Mutating a minibinder against a bacterial archease domain-containing protein

Our target is a bacterial archease domain-containing protein, possibly just one domain of it: MRFKSSFRIISTGDTMQYRLIDHTADFGIHVFGRDLKDLFENASLAMSDLITDISEVRGTHKMHFHITGDDWPDLMVNWLREILFFWAGKEQLVKYVEISSLSEYALSARVSYDAYSPERHVIKNEIKAVTYHQIQVGRKGAGWEAKIIFDI

Our starting design is a 63-residue minibinder: MSEIELRYKMASELYDILVKENGEASKPYIFIFDGPFEEILEEFRKFFKEHGHEEVFEELLKQ

Predicted structure:
């Protein structure tokens, strides 16, 4: 069952809830992870779920991504921009990702995806850009958190 | 405090509550903000109340 609310909580292995920000242009995510690899994977999961109903994406195709950045916030933005461009520029819908290596300046991941099919896939949101606006990637307790704002 | 800052503080406090209830190692959480701010606030109120922490919600509103 899909929740229609002002925010959504998603737990790895469980489904909770999510939400969209309107005309104030503050459409965004606040994600948590046990470590940085988990954090970057959860951010991509949130991005994919904002774009489409990921339950309708099978992820039958695979590709490797290599992303670089200048620090953790820059790497996060570049990562999510690559996912966004994969959809917006190439019409490929990401189901899930598996990060194989991660440092402050680079990540490598295997990305599972399908080509967009209008008969099968619903596009939920037209995200224009991943922004640097108030971007945060930092410690939260024993783990990590990220705060990302999208332009729509 | 801005609306963005307030929702981040509410998400952070609710995350802390959920981790204590469910164990930190078992469930990372994702908050996605995709609606009018007033609806976001009312959903936070409901969640804090359901977890027995409506007073935390009210205190955060004062900041």
């Amino acid at each position: 069952m899909r929740f229609k609310s002002s925010f959504r909580i998603i737990s790895t292995g469980d489904t909770m809830q999510y939400r969209l920000i309107d005309h104030t242009a503050d459409f965004g995510i606040h994600v948590f992870g046990r470590d940085l690899k988990d954090l970057f994977e959860n951010a991509s999961l949130a991005m994919s779920d904002l774009i489409t109903d990921i339950s309708e994406v099978r992820g039958t195709h695979k590709m490797h991504f290599h992303i670089t950045g200048d620090d953790w916030p820059d790497l996060m933005v570049n990562w999510l921009r690559e996912i966004l461009f994969f959809w917006a520029g190439k019409e490929q819908l990401v189901k899930y990702v598996e990060i194989s290596s991660l440092s402050e300046y680079a990540l490598s991941a295997r990305v599972s995806y399908d080509a967009y099919s209008p008969e099968r896939h619903v596009i939920k949101n037209e995200i224009k850009a991943v922004t640097y606006h108030q971007i945060q990637v930092g410690r939260k307790g024993a783990g990590w958190e990220a705060k990302i704002i999208f332009d729509i | 405090m801005s609306e963005i800052e307030l929702r981040y503080k509410m998400a952070s406090e609710l995350y802390d509550i959920l981790v204590k209830e469910n164990g930190e190692a078992s469930k990372p959480y994702i908050f996605i903000f995709d609606g009018p701010f007033e609806e976001i606030l009312e959903e936070f109120r409901k969640f804090f109340k359901e977890h027995g922490h409506e007073e935390v919600f009210e205190e955060l509103l004062k900041q």

Let's look at the site. Binder residues 29 to 33 form a strand that pairs with the target strand running from G28 to F32. The binder's I30 and I32 reach toward a target helix spanning N42 to L50, while its first helix lies across target H30, F32, K140 and K147. The target's N-terminal stretch runs along the binder's strand and meets its second helix.

All the structures and binding effects here are computed rather than measured, so they may be mistaken. Each mutant is built on the running best and compared with it.

1. As a result of Y8→F/A25→P, predicted affinity is lost. Beforehand, binder Y8 rests against target H30 and K147, and binder A25 only grazes target R34. The mutant has no reliable placement on the target, so contacts can't tell us which mutation is responsible. We keep the starting design.

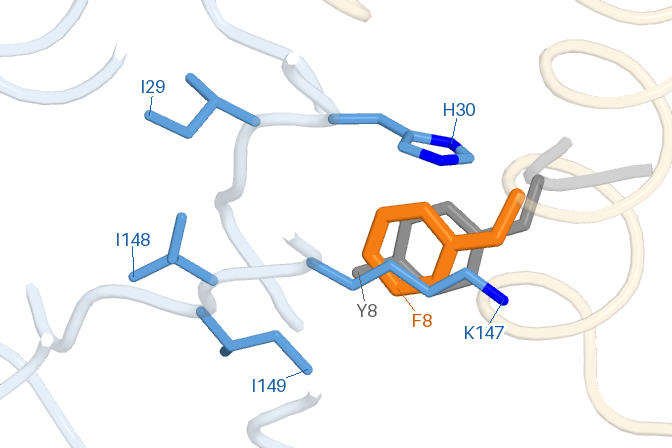
Y8→F beside target H30, K147 and I149, with the old side chain gray, the new one orange and target residues blue. Dashes in these pictures mark polar contacts in a single prediction; the text goes by what most predictions agree on, which may be fewer bonds.

2. The binder with Y8→F/I30→Y is predicted to outbind the running best. Its F8 keeps target H30 and K147, adds I149 and makes a backbone hydrogen bond to H30. Its Y30 still lies against target V31, L45 and A46, and now hydrogen-bonds to D49, which an isoleucine side chain cannot do. Either mutation may contribute, and both go forward.

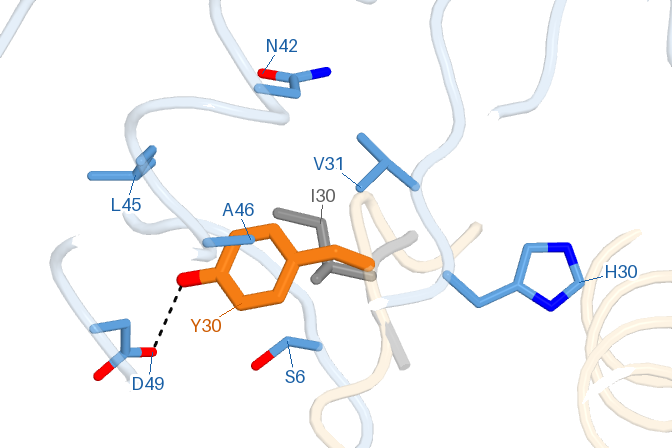
I30→Y among target V31, N42, L45, A46 and D49.

3. Note that R7→K/Y29→I is expected to strengthen the complex. Binder position 7 still bonds to the backbone of target D26, and position 29 still pairs with target F32, so these contacts don't explain the gain. The binder does shift, bringing its P28 against target L45. We keep both mutations.

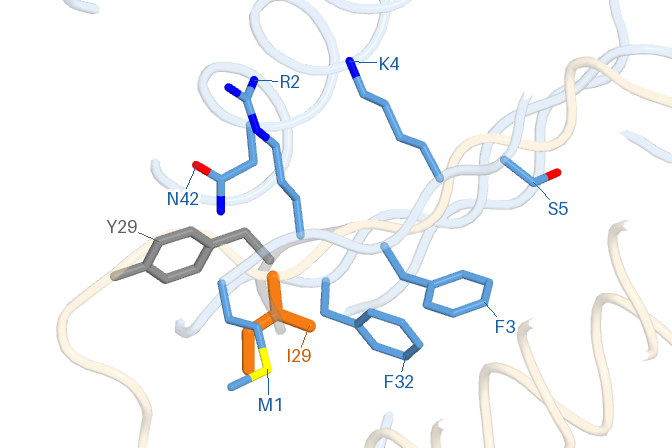
Y29→I with target M1 through S5, F32 and N42.

4. With F47→E in place, the modelled binder outperforms the running best. The phenylalanine, in the second helix, leans on target F3, whereas the glutamate has no lasting contact at this stage. The benefit may be indirect, since the binder resettles and its D34 gains a hydrogen bond to target N125. E47 stays.

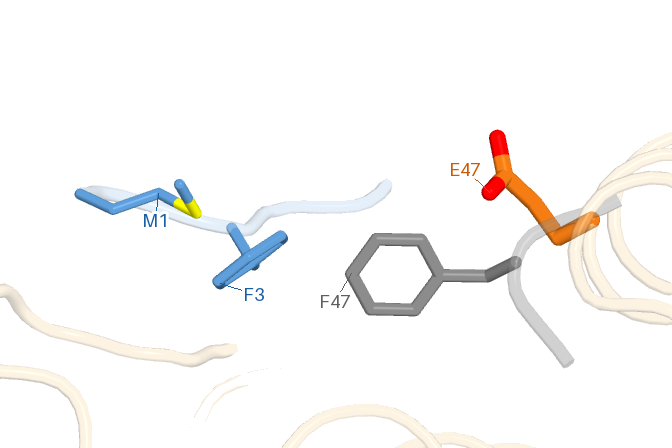
F47→E near target M1 and F3.

5. If I had to sum up the prediction for I29→L/F31→D, it'd be far worse. Both original residues pair with the target strand, and binder F31 also presses against target F32. The mutant can't be placed with any certainty. Aspartate is charged and a poor strand former, which makes it my suspect, though leucine may share the blame. Neither is kept.

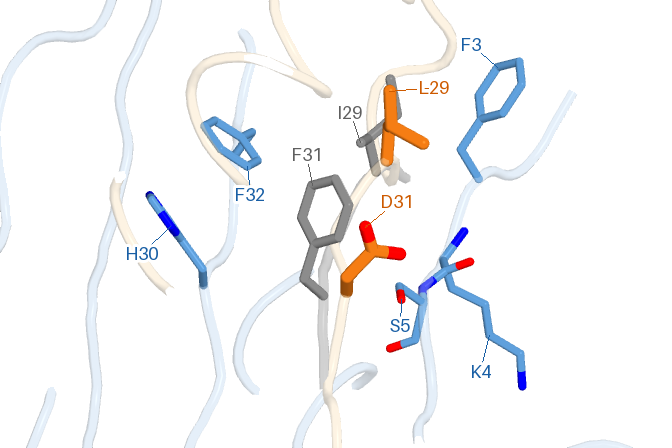
I29→L/F31→D laid onto the earlier design's pose, near target F3, H30 and F32.

6. As a result of D34→L, computed affinity drops. This binder loop aspartate touches target F27 and hydrogen-bonds to target N125 and the backbone of F7. Leucine keeps the F27 contact and finds target I10, but its side chain can't hydrogen-bond. Hydrophobic contact seems a poor substitute here, so D34 remains.

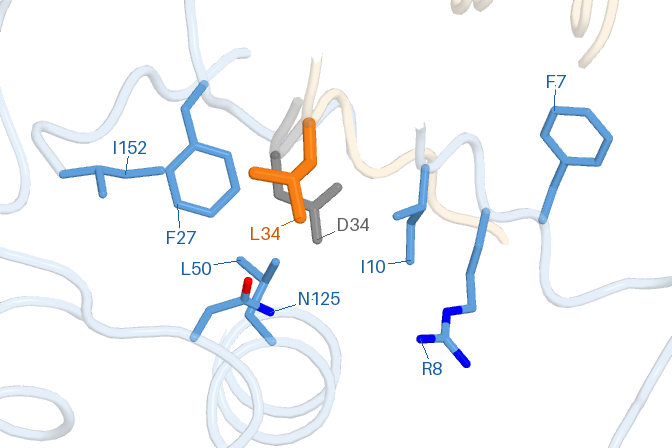
D34→L among target F7, I10, F27 and N125.

7. The binder with I29→Y/Y30→I is predicted to underperform the running best by a wide margin. Position 29 keeps its backbone pairing. Isoleucine at 30 still meets target V31 and A46, but loses L45 and the hydrogen bonds to R2, S5 and D49 as the binder moves. That points toward Y30 without isolating it, and we discard the pair.

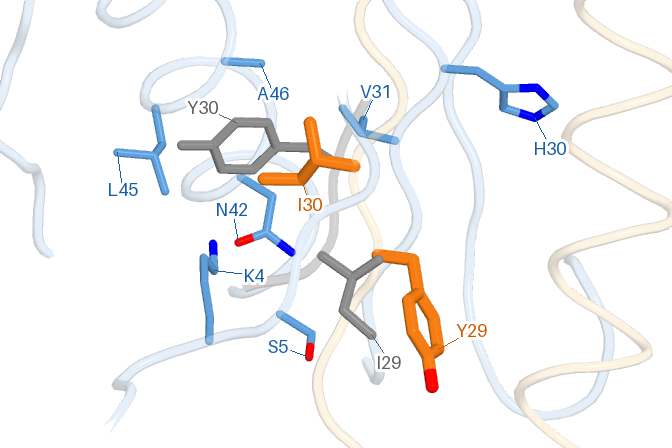
I29→Y/Y30→I with target V31, N42, L45 and A46.

8. Note that E3→K/V19→I/I40→S is expected to strengthen the complex. Binder positions 3 and 19 make no persistent target contact before or after. At 40, an isoleucine that just brushes target F7 gives way to a serine hydrogen-bonded to target S5. That bond may help, although binder K7 loses its own bond to target D26 and we can't divide the credit. All three go forward.

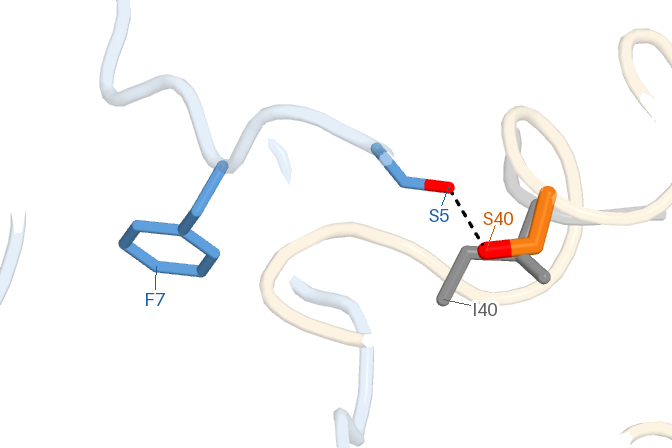
I40→S beside target S5 and F7.

9. With F8→Y/Y30→I/P36→N in place, the modelled binder falls far behind the running best. Its position 8 loses target I149, position 30 loses target R2, L45 and D49, and position 36 leaves target S6 and F7. As in mutant 7, the binder shifts and its D34 lets go of target N125, suggesting that Y30 helps set its orientation. We keep none of these.

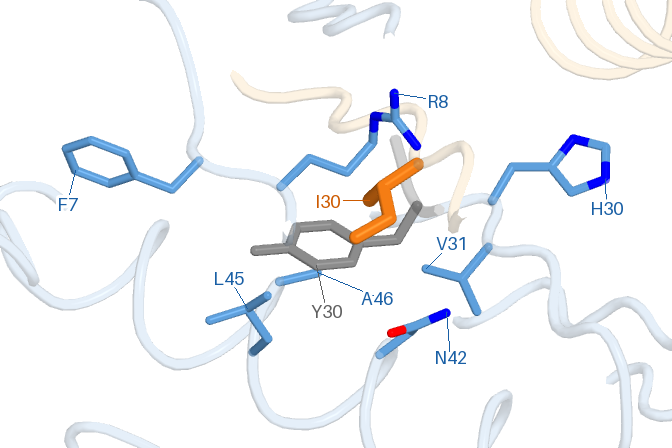
Y30→I among target V31, N42, L45 and A46.

10. My summary of the prediction for P28→L/E43→D would be much worse. Binder P28 sits against target N42 and L45, while leucine gives up L45 and pairs with target I10. Binder position 43 moves from skimming target K4 and S5 to touching Y18. These new contacts apparently don't compensate for the altered seating, and the running best stands.

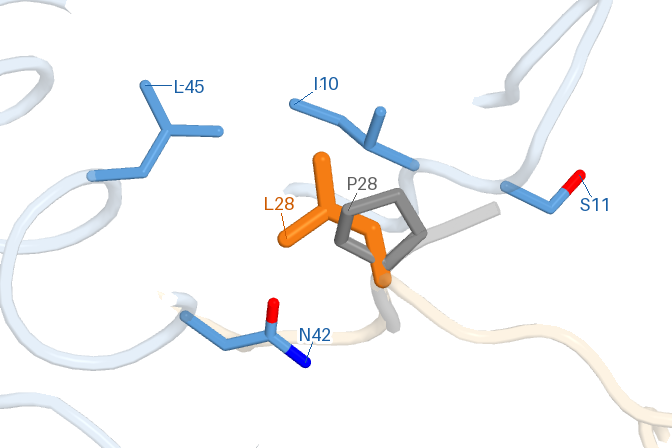
P28→L near target I10, S11, N42 and L45.

11. As a result of F8→E, a great deal of predicted affinity is lost. The glutamate forms a salt bridge with target K147 but abandons H30 and I149, and binder I4 loses target I149 too. This mutation comes alone, so the inference is cleaner: the patch seems to value a broad ring above a complementary charge. We retain F8.

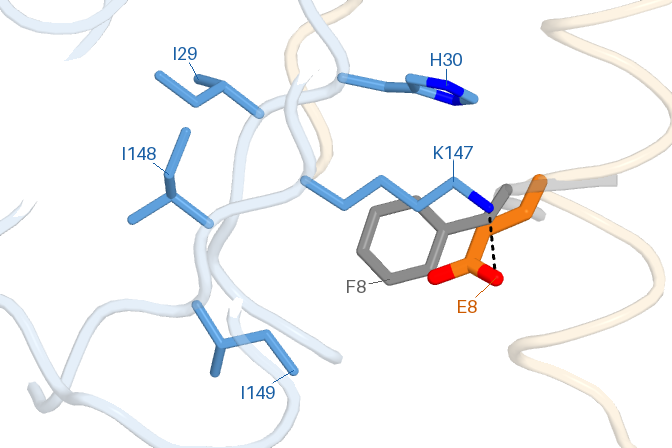
F8→E beside target H30, K147 and I149.

12. The binder with L18→I/Y30→W/P36→I is expected to underperform the running best badly. Tryptophan still covers target V31, L45 and A46 but makes no bond to D49, so an aromatic ring alone may not suffice. However, binder position 18 also loses target M1, and position 36 loses target S6 and F7, so the cause could be shared. All three are dropped.

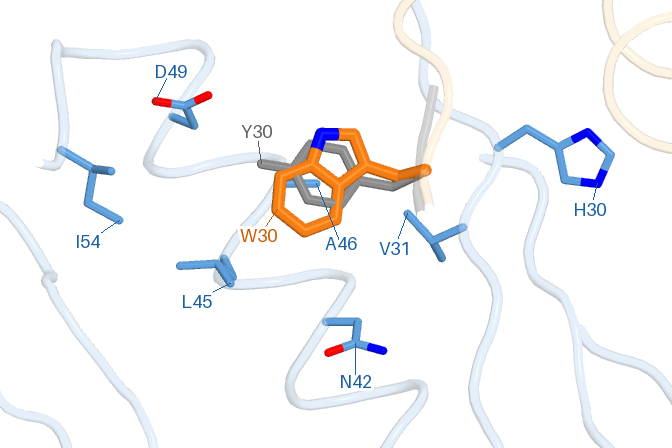
Y30→W among target V31, L45, A46 and D49.

13. Note that Y30→I/F31→L/G35→S is expected to weaken the complex severely. In the running best, binder Y30 holds the target helix, F31 lies on target F3 and F32, and G35 makes only glancing contact. No dependable arrangement emerges for the mutant. Removing neighboring rings from the pairing strand is a plausible cause, but we have no new contacts to check. We set it aside.

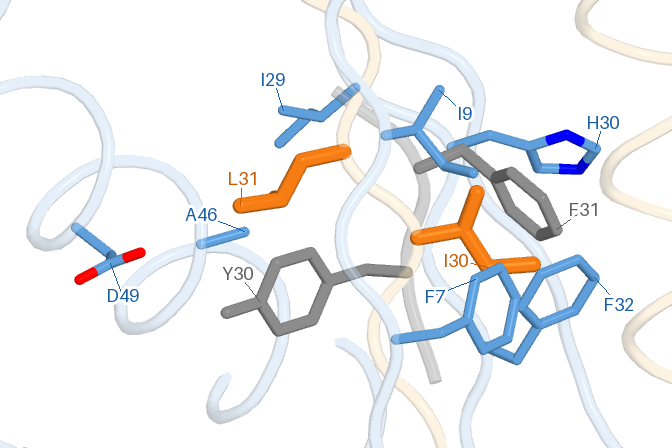
Y30→I/F31→L with target H30, F32, A46 and D49.

14. With E5→A/D34→V in place, the modelled binder underperforms the running best. Binder E5 has only a faint touch on target Q134 to lose. Valine at 34 stays against target F27 but forfeits the hydrogen bonds to target N125 and the S5 backbone. This echoes the leucine mutant, and neither mutation is kept.

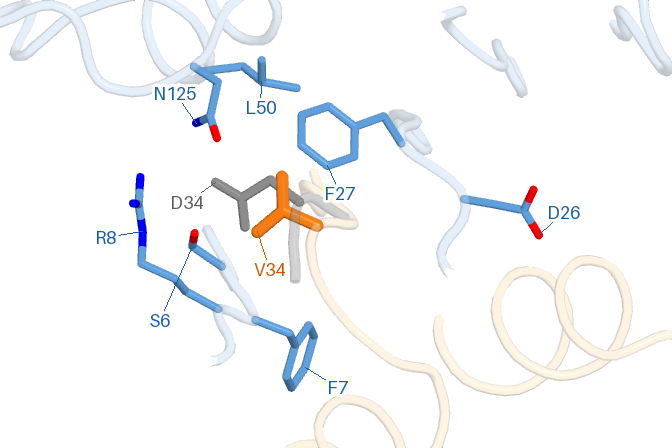
D34→V near target F27, L50 and N125.

15. If I had to sum up Y15→F/D34→P, the computed verdict would be far worse. Binder position 15 keeps target F32 and K140. Proline at 34 touches target L50 but loses F27 along with aspartate's hydrogen bonds, and it may also constrain the loop. That makes it the likelier cause, and we leave both out.

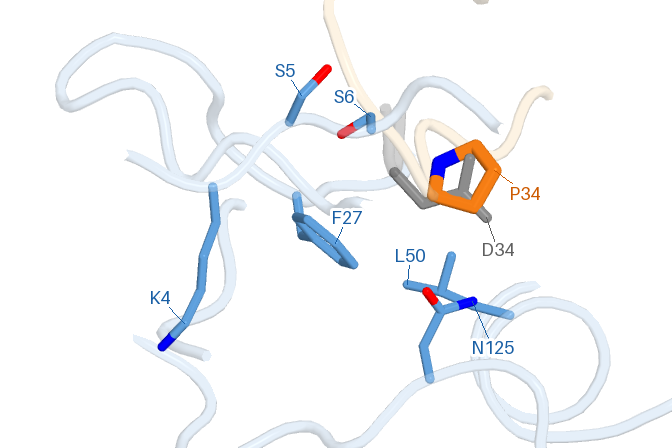
D34→P among target S5, F27, L50 and N125.

16. As a result of F8→D/S40→Q, predicted affinity is lost. The aspartate hydrogen-bonds to target H30 and still touches K147, but misses I149, just as glutamate does. The glutamine loses serine's bond to target S5. Either loss could matter, and the running best is unchanged.

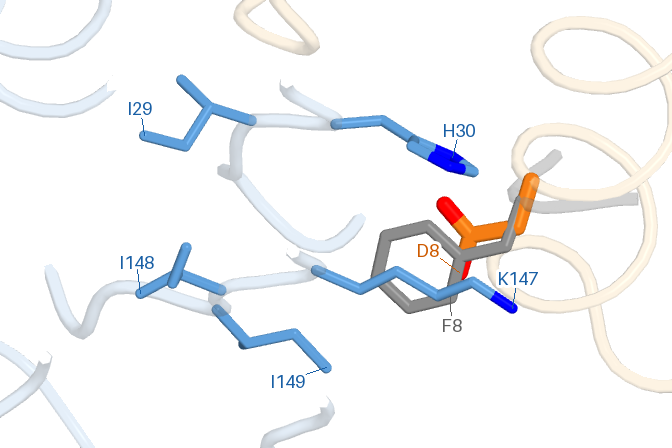
F8→D beside target H30, K147 and I149.

The overall best is mutant 8, which has a confidently modelled interface and is predicted to bind far better than the start: MSKIELKFKMASELYDILIKENGEASKPIYFIFDGPFEESLEEFRKEFKEHGHEEVFEELLKQ

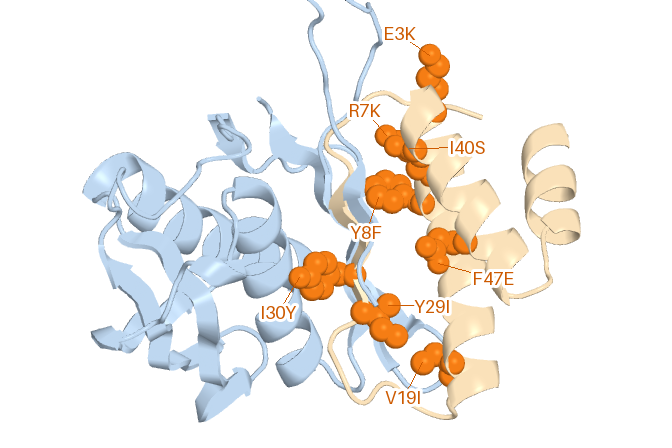
The final complex, with the target pale blue, the binder pale orange and side chains that differ from the start as orange spheres.

So what does this target want? The predictions favor a binder strand at 29 to 33 paired with target G28 to F32, as in our best design, E3→K/R7→K/Y8→F/V19→I/Y29→I/I30→Y/I40→S/F47→E. They favor tyrosine at binder position 30, combining nonpolar contact with a hydrogen bond to target D49, though that position is never mutated alone. They also favor phenylalanine at 8, spanning target H30, K147 and I149, and aspartate at 34, bonding to target N125.

Support for binder P28, F31, P36 and S40 comes only from combined mutations. Binder S12, Y15 and D16 gather around target K140, but their importance is largely untested. I'd be cautious about contacts with the target's N-terminal stretch, because they change from model to model.

Finally, the predictions disfavor acids at binder position 8, hydrophobic residues or proline at 34, and combinations that remove Y30 or F31.